# Editing a minibinder against a fungal RidA

The target is the enamine deaminase RidA (YjgF/YER057c/UK114 family) from Sordariomycetes.

Target sequence: MAHLQYFTYPDFGVVLGDQSYYSQAVRIGDRIECSGQGGWDPTSGEISTDLAAEVERAFANVELALKTAGGQGWSQVYKVNLFYLELTEELGSVWRETMAKWCPDHRPILTATAAASLAVPGMHVEIEVAADLAAGGTSQSTIR

Starting binder sequence: SAVERQVKIILRMARRMARGNARDRRAFRALRRALYRALRLAADDDADYPLKIEVPFSSGTTAHALFVKRRGRPPFLMFYMRKR

Here is the predicted structure of the unmutated complex.
């Protein structure tokens, strides 16, 4: 696609892209769409065995993918797809707390779906987002 | 190539993990040896040699790689870090 720009954050992002033939994000006009992000450390590939730490890293990787594509991060996200292995009370609690932390000024639309497995061993969650480049940046968007 | 780029990045990541620990520096060197062997096999069109690489680090994380080269086919490298 000659008119679309594709983005991949360094280190583990490139490793994943090379082994599975994909990019971390694409810019489509005023939007950014991201590949599903897991809780891997982007510099080592390591995934924590602590669910809260895994989820926090997945949110950080979403922000990393968005910023790599020229976005501002979670403030511009309007749509979230959550994929999980098991819906526990712990996951529900961790999800709500982490969403409120990263997305304090708005609530994106959400679909949450169970998956039989996820692509990288050690994953319990995967987060796919879409963002609008015109959204976010609260202090800069008031007057023209 | 994709495999060559993957190996370079994997080794950079693993080198960072091995800082400050002699056991982990040995693990890094073992991983480097195995991945460079995979690169030689990748360049040999007649090679037919899968290589499973498992290198534990002191953190409890193991570097896993599966390298597949079949005669007359493009090479393939899959890599991940796993805690056990």
């Amino acid at each position: 696609m000659a008119h679309l720009q594709y983005f991949t954050y360094p280190d583990f992002g490139v490793v994943l892209g090379d082994q599975s033939y994909y990019s971390q994000a694409v810019r489509i006009g005023d939007r950014i769409e991201c590949s599903g992000q897991g809780g891997w450390d982007p510099t080592s590939g390591e995934i924590s065995t602590d669910l809260a730490a895994e989820v926090e890293r997945a949110f950080a990787n979403v922000e990393l993918a968005l910023k790599t594509a020229g976005g501002q991060g979670w403030s511009q996200v309007y749509k979230v797809n959550l994929f999980y292995l098991e819906l526990t009370e712990e996951l529900g609690s961790v999800w709500r707390e982490t969403m409120a932390k990263w997305c304090p000024d708005h609530r994106p639309i959400l679909t949450a779906t169970a998956a039989a497995s996820l692509a990288v061993p050690g994953m319990h969650v995967e987060i796919e987002v879409a963002a609008d480049l015109a959204a976010g940046g609260t202090s800069q968007s008031t007057i023209r | 190539s994709a495999v060559e780029r993957q190996v370079k990045i994997i080794l950079r990541m693993a080198r960072r993990m091995a800082r400050g620990n002699a056991r982990d520096r040995r693990a890094f060197r073992a991983l480097r040896r195995a991945l460079y062997r995979a690169l030689r096999l990748a360049a040999d069109d007649d090679a037919d040699y899968p290589l499973k690489i498992e290198v534990p680090f002191s953190s409890g994380t193991t570097a896993h790689a599966l390298f597949v080269k079949r005669r007359g086919r493009p090479p393939f490298l899959m890599f991940y870090m796993r805690k056990r």

All structures here, and all verdicts on whether an edit strengthens, weakens or preserves binding, are computed rather than measured.

## The binder's third strand

The first candidate makes the edit Y80R in strand 3, where the tyrosine rests on the target's loop residues V120 and P121. Due to this edit, the predicted interaction is severely undermined. No reliable bound arrangement emerges. Valine and proline offer a nonpolar surface, which probably suits an aromatic ring much better than a flexible, charged arginine.

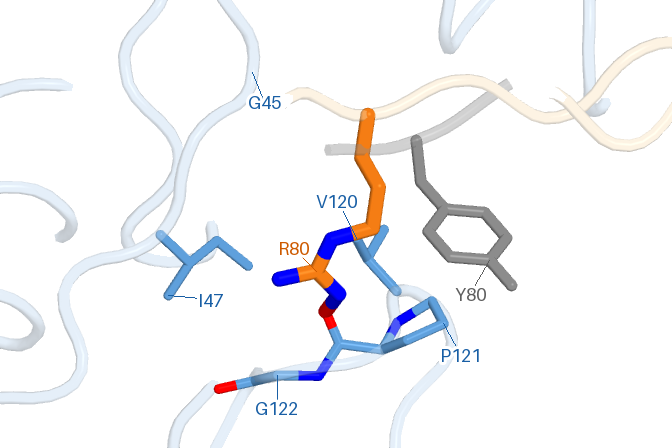
Y80R near the target's V120, P121 and G122, with the old side chain in gray, the new one in orange and target residues in blue. Only one of the repeated predictions is pictured each time, with dashes for its possible hydrogen bonds; the text goes by what most predictions agree on, which may be fewer bonds.

Next door, M81H replaces a methionine that lies across the target's G45 and E46. In the calculations, it appears to compromise binding badly, and the binder has no convincing placement. Glycine leaves the target's backbone exposed, and a pliable methionine may follow that surface in a way a rigid ring cannot.

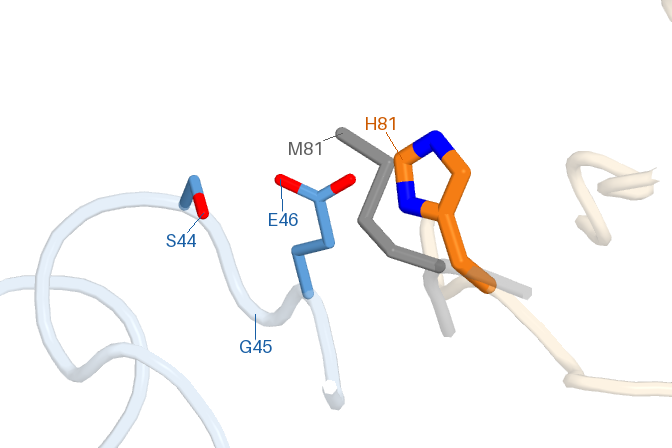
M81H, laid onto the earlier design's pose, beside the target's S44, G45 and E46.

M78Q alters a residue that only grazes the target's Q19. Carrying it, the binder is predicted to be impaired relative to the current lead, still the starting design. The complex cannot be modelled with confidence, and so slight an original contact does little to explain the loss.

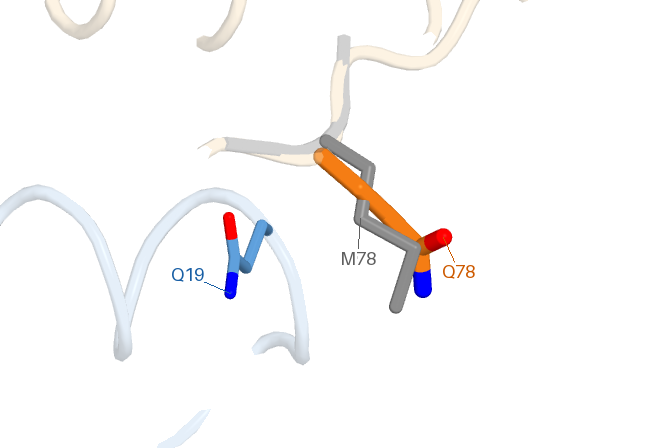
M78Q next to the target's Q19.

## Helix 1 and the target's helix

The next candidate pairs Q6F with R16M in helix 1. The binder's Q6 leans on the target's D18, while its R16 forms a salt bridge with the target's D11 and a hydrogen bond to the backbone of T43. Introduced together, these edits greatly impair predicted binding, leaving the docking uncertain. Methionine can reproduce neither of arginine's polar bonds, although the bulky phenylalanine could also be responsible.

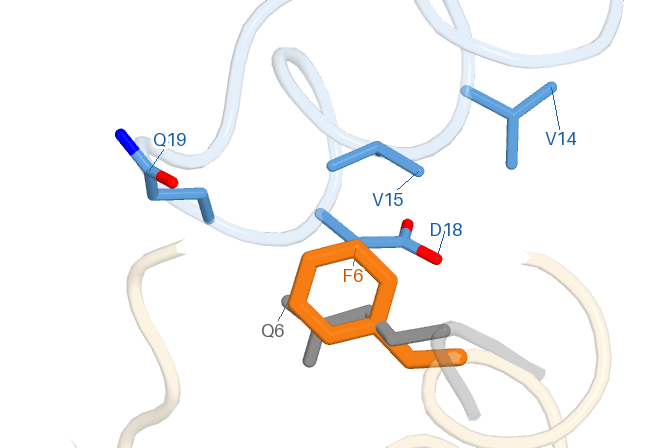
Q6F with the target's V14, V15, D18 and Q19.

A2R and L77P change residues that just brush the target's D18 and Q19, respectively. Against the target, this variant is expected to perform worse than the current lead, and it gives no dependable complex. Proline lacks a backbone NH and fits poorly in most strands, so strand 3 may be distorted, but the two effects cannot be separated.

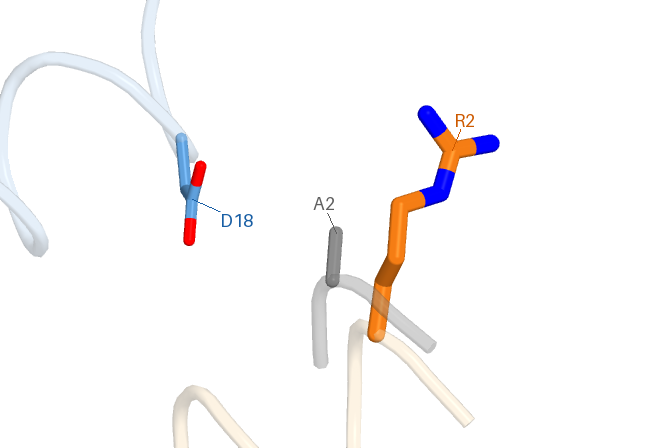
A2R beside the target's D18.

Q6M edits only the glutamine lying against the target's D18. The prediction: a better binder, which becomes the current lead. M6 touches the target's V15, D18 and Q19, and the binder's I10 now meets V15 too. A long, unbranched, nonpolar side chain plausibly covers both the valine and the carbon stems of its polar neighbours.

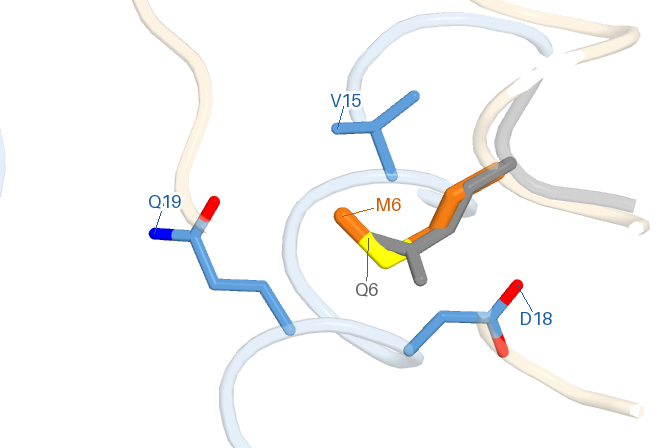
Q6M alongside the target's V15, D18 and Q19.

M6N then puts a short amide in place of that methionine spanning the target's V15, D18 and Q19. With this edit, the modelled interaction is weakened. N6 still touches V15 and D18, even hydrogen bonding to the latter, but no longer reaches Q19. The binder's I10 and M17 also lose the target's V15 and S44, respectively. An exposed hydrogen bond, which competes with water, seems a poor trade for that packing.

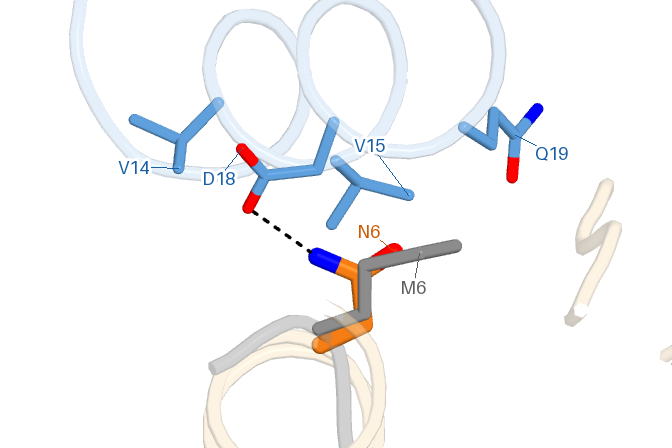
M6N near the target's V14, V15, D18 and Q19.

## Where helix and sheet share the surface

R5V, T61H and M81T come together. The binder's R5 lies on the target's V14 and pairs with D18, its T61 touches and hydrogen bonds to the target's E46, and its M81 covers G45 and E46. Computationally, the trio appears to compromise binding severely. No trustworthy complex results, perhaps because helix and sheet lose their footing at once.

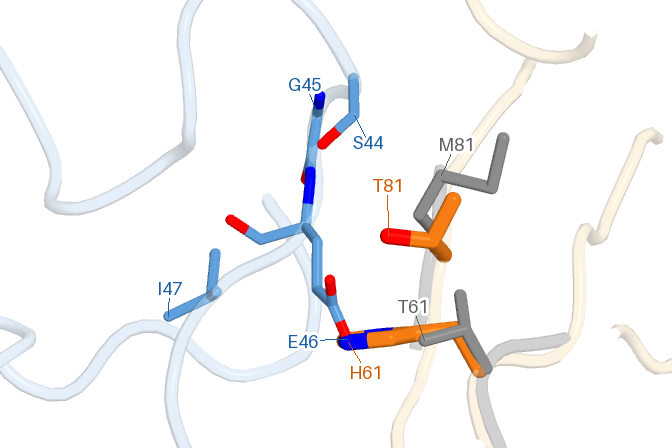
M81T and T61H, superposed on the earlier design's pose, with the target's S44, G45, E46 and I47.

I9L and L77Y alter an isoleucine nestled among the target's D11, V14 and V15, and a leucine at the fringe of the target's Q19. Carrying both, the binder is predicted to be far weaker than the current lead, and its position is unresolved. Leucine branches differently from isoleucine and may fit that niche poorly, though the added tyrosine could matter as well.

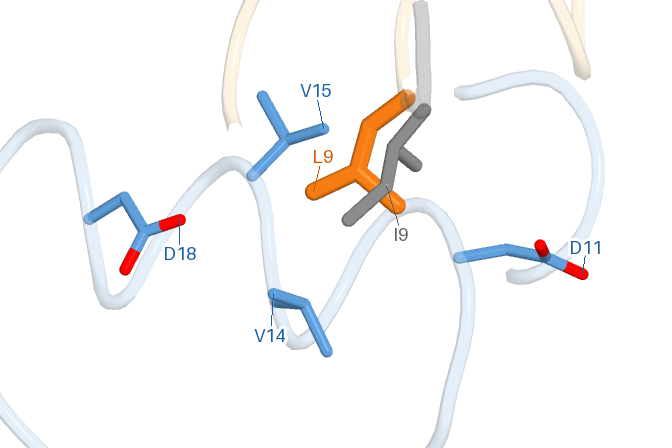
I9L, placed in the earlier design's pose, near the target's D11, V14, V15 and D18.

The next candidate combines R5K, M6H and K83Y. The arginine engages the target's V14 and D18, the methionine covers V15, D18 and Q19, and the lysine skims E46 and T49. When introduced into this binder, the edits sharply impair computed binding. There is no reliable interface to inspect. Lysine keeps the charge at position 5 but lacks arginine's broad, flat end, and histidine is stiffer and more polar than methionine; either could contribute.

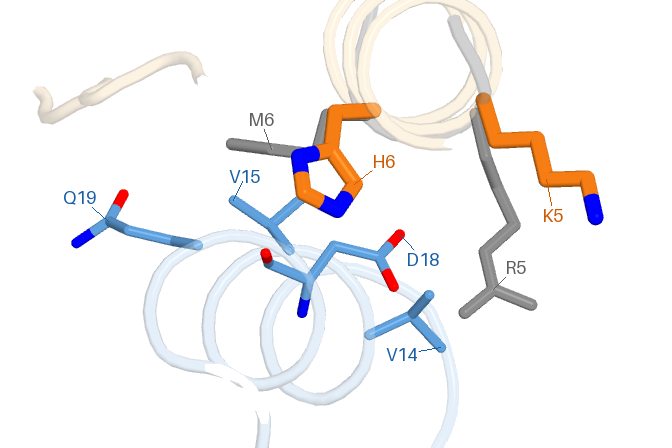
M6H and R5K, overlaid on the earlier design's pose, with the target's V14, V15, D18 and Q19.

I10K, M78T and M81K replace side chains that respectively touch the target's V15, graze Q19, and cover G45 and E46. This variant is predicted to perform far worse than the current lead, with no well-defined binding mode. Although lysine might seem a natural partner for E46, putting charges into closely packed positions probably costs too much in lost hydration.

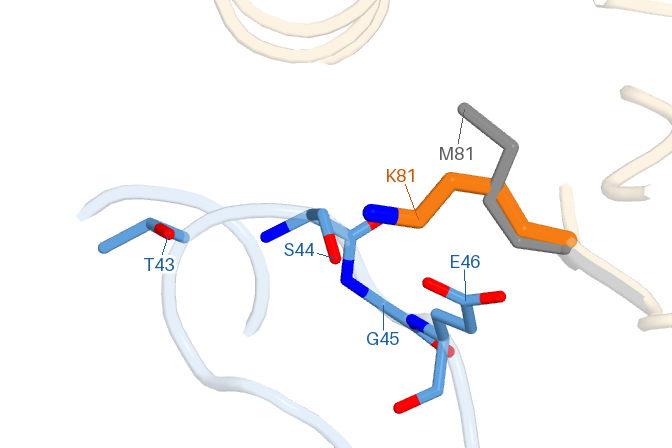
M81K, laid onto the earlier design's pose, beside the target's T43, S44, G45 and E46.

T61Y and Y80V change the threonine hydrogen bonded to the target's E46 and the tyrosine resting on its P121. The computed result: a much worse binder. Y61 touches E46 without the hydrogen bond, and V80 contacts the target's V120 instead of P121. The binder's I10 and M17 also let go of the target's V15 and S44, suggesting that changes in the sheet shift how the helix sits.

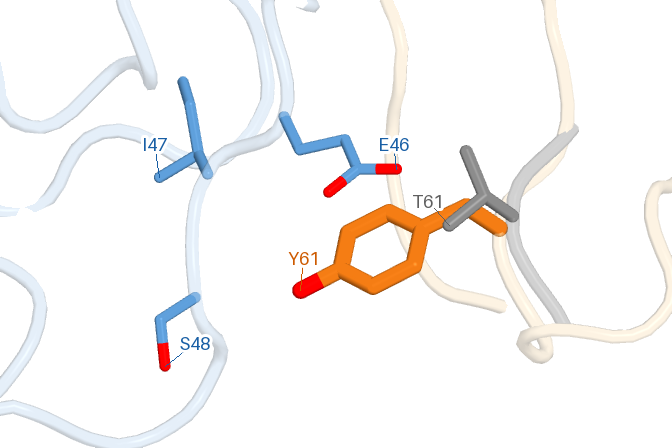
T61Y next to the target's E46, I47 and S48.

A2M and R12F replace an alanine against the target's D18 and an arginine salt bridged to its D11. With these edits, the predicted interaction is essentially undisturbed, and neither is carried forward. M2 reaches the target's Y21 as well as D18, the binder's new F12 scarcely meets the target's D11, and the binder's M17 loses the target's S44. Either that salt bridge is dispensable or the new packing offsets its loss.

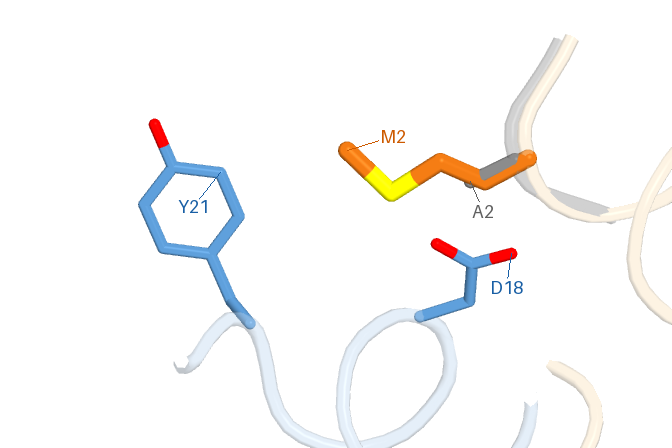
A2M with the target's D18 and Y21.

R5N, on its own, replaces the arginine that lies along the target's V14 and pairs with D18. In the model, it appears to compromise binding. N5 hardly reaches D18 and misses V14, and the binder's A2 also comes away from D18. The position seems to benefit from length and positive charge, both of which asparagine lacks.

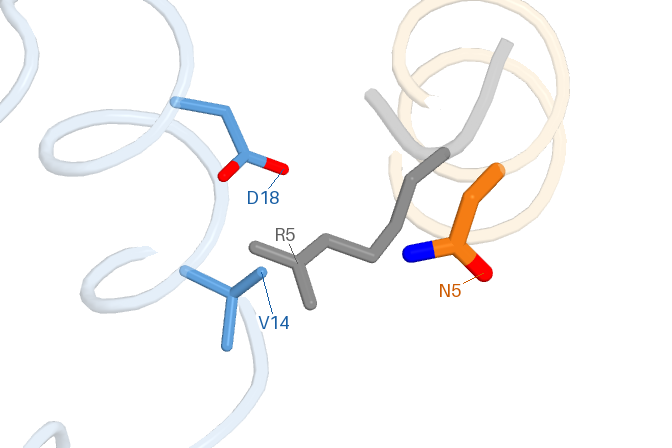
R5N near the target's V14 and D18.

M81F puts an aromatic ring where methionine covers the target's G45 and E46. Carrying it, the binder is expected to be greatly impaired relative to the current lead. F81 touches the target's S44 and E46 but leaves G45, and the binder's I10, M17 and F79 lose the target's V15, S44 and F12, respectively. Together with M81H, this suggests that the site needs methionine's slim, flexible shape, and hydrophobicity alone is insufficient.

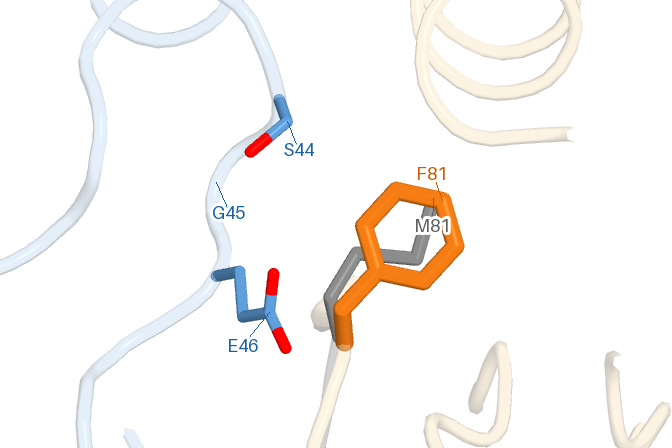
M81F alongside the target's S44, G45 and E46.

## The target's loops and neighbouring helix

K8P, M17S and S59N form the next candidate. The binder's M17 touches the target's S44, while its K8 in helix 1 and S59 in a loop make no lasting contact. When introduced together, the edits improve predicted binding, and all three join M6 in the current lead. S17 and N59 both hydrogen bond to the target's E46. The binder's R16 gains packing against the target's T43, while its F79 loses the target's F12. Neutral donors around the carboxylate are a plausible source of the gain, but no edit is isolated. P8 stays off the target, and since proline usually strains a helix, it may simply be tolerated.

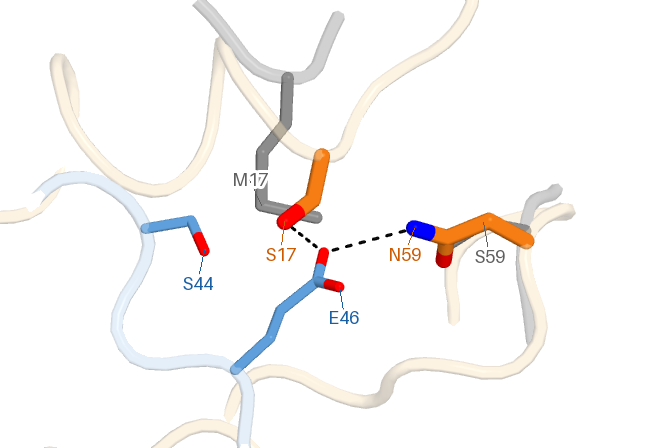
M17S and S59N with the target's S44 and E46.

R5Y and I9N replace the arginine on the target's V14 and D18 and the isoleucine among its D11, V14 and V15. Against the target, this variant is computed to perform far worse than the current lead. It cannot be docked with confidence, probably because it gives up a salt bridge while presenting a polar amide to two valines.

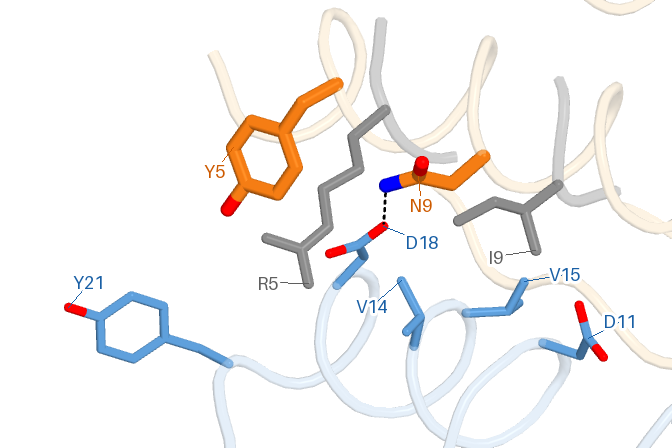
I9N and R5Y near the target's D11, V14, V15, D18 and Y21.

M6L comes with L51D. The methionine now lies on the target's D18 and Q19, while the binder's L51, in strand 1, has no persistent target contact. The prediction: a far worse binder. L6 touches the target's V15 and D18 but misses Q19, and the binder's R5 and I10 lose their packing against V14 and V15. D51 remains off the interface. Leucine's shorter reach may be the cause, or the new charge may disturb the binder's own fold.

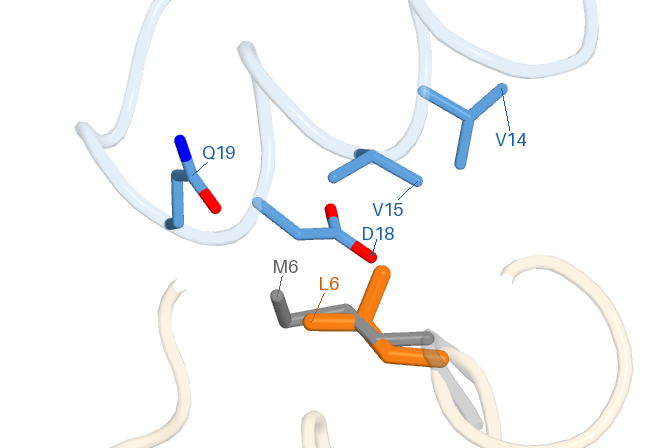
M6L beside the target's V14, V15, D18 and Q19.

P50E and M78Y change a strand 1 proline without stable target contacts and a methionine that now sits against the target's Q19. Due to this pair, the modelled interaction is reinforced, and both edits are kept. Y78 retains the Q19 packing and adds a hydrogen bond to the backbone of the target's A119, while E50 makes no regular contact. Bridging the target's helix and loop is an attractive explanation, though removing a proline from a strand could also help.

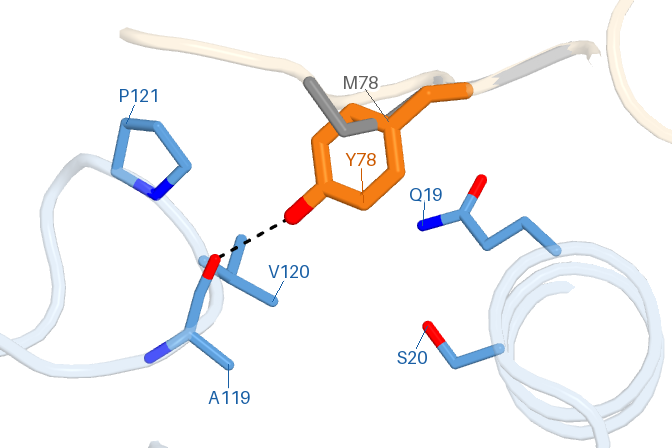
M78Y with the target's Q19, S20, A119, V120 and P121.

## What the target asks of a binder

The best design carries Q6M, K8P, M17S, P50E, S59N and M78Y. It is predicted to bind far better than the start, with a confidently modelled interface.

Final binder sequence: SAVERMVPIILRMARRSARGNARDRRAFRALRRALYRALRLAADDDADYELKIEVPFSNGTTAHALFVKRRGRPPFLYFYMRKR

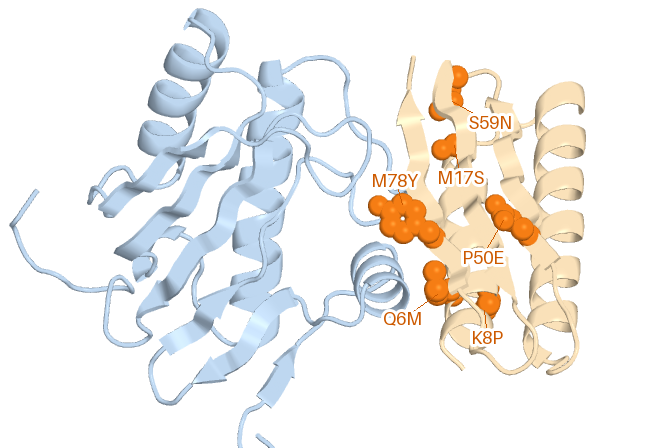
The whole final complex, with the target in pale blue, the binder in pale orange and the side chains that differ from the start as orange spheres.

Along the target's helix, the predictions favor nonpolar cover for V14 and V15 from the binder's I9 and I10, a long flexible methionine at position 6, and an arginine at position 5 to pair with the target's D18. Short amides at positions 5 and 6 are disfavored, whereas the binder's R12 looks more negotiable.

At the target's loop from T43 to E46, they favor methionine at binder position 81, with small neutral donors at 17 and 59 facing E46 and threonine retained at 61. The binder's M13, never varied, and R16 complete the contact with T43 and S44.

In strand 3, the favored arrangement is aromatic: the binder's Y78 links the target's Q19 and A119, its unvaried F79 covers the target's V15 and hydrogen bonds through its backbone to Q19, and its Y80 rests on the target's P121. The predictions argue most directly against arginine at binder position 80 and rings at 81.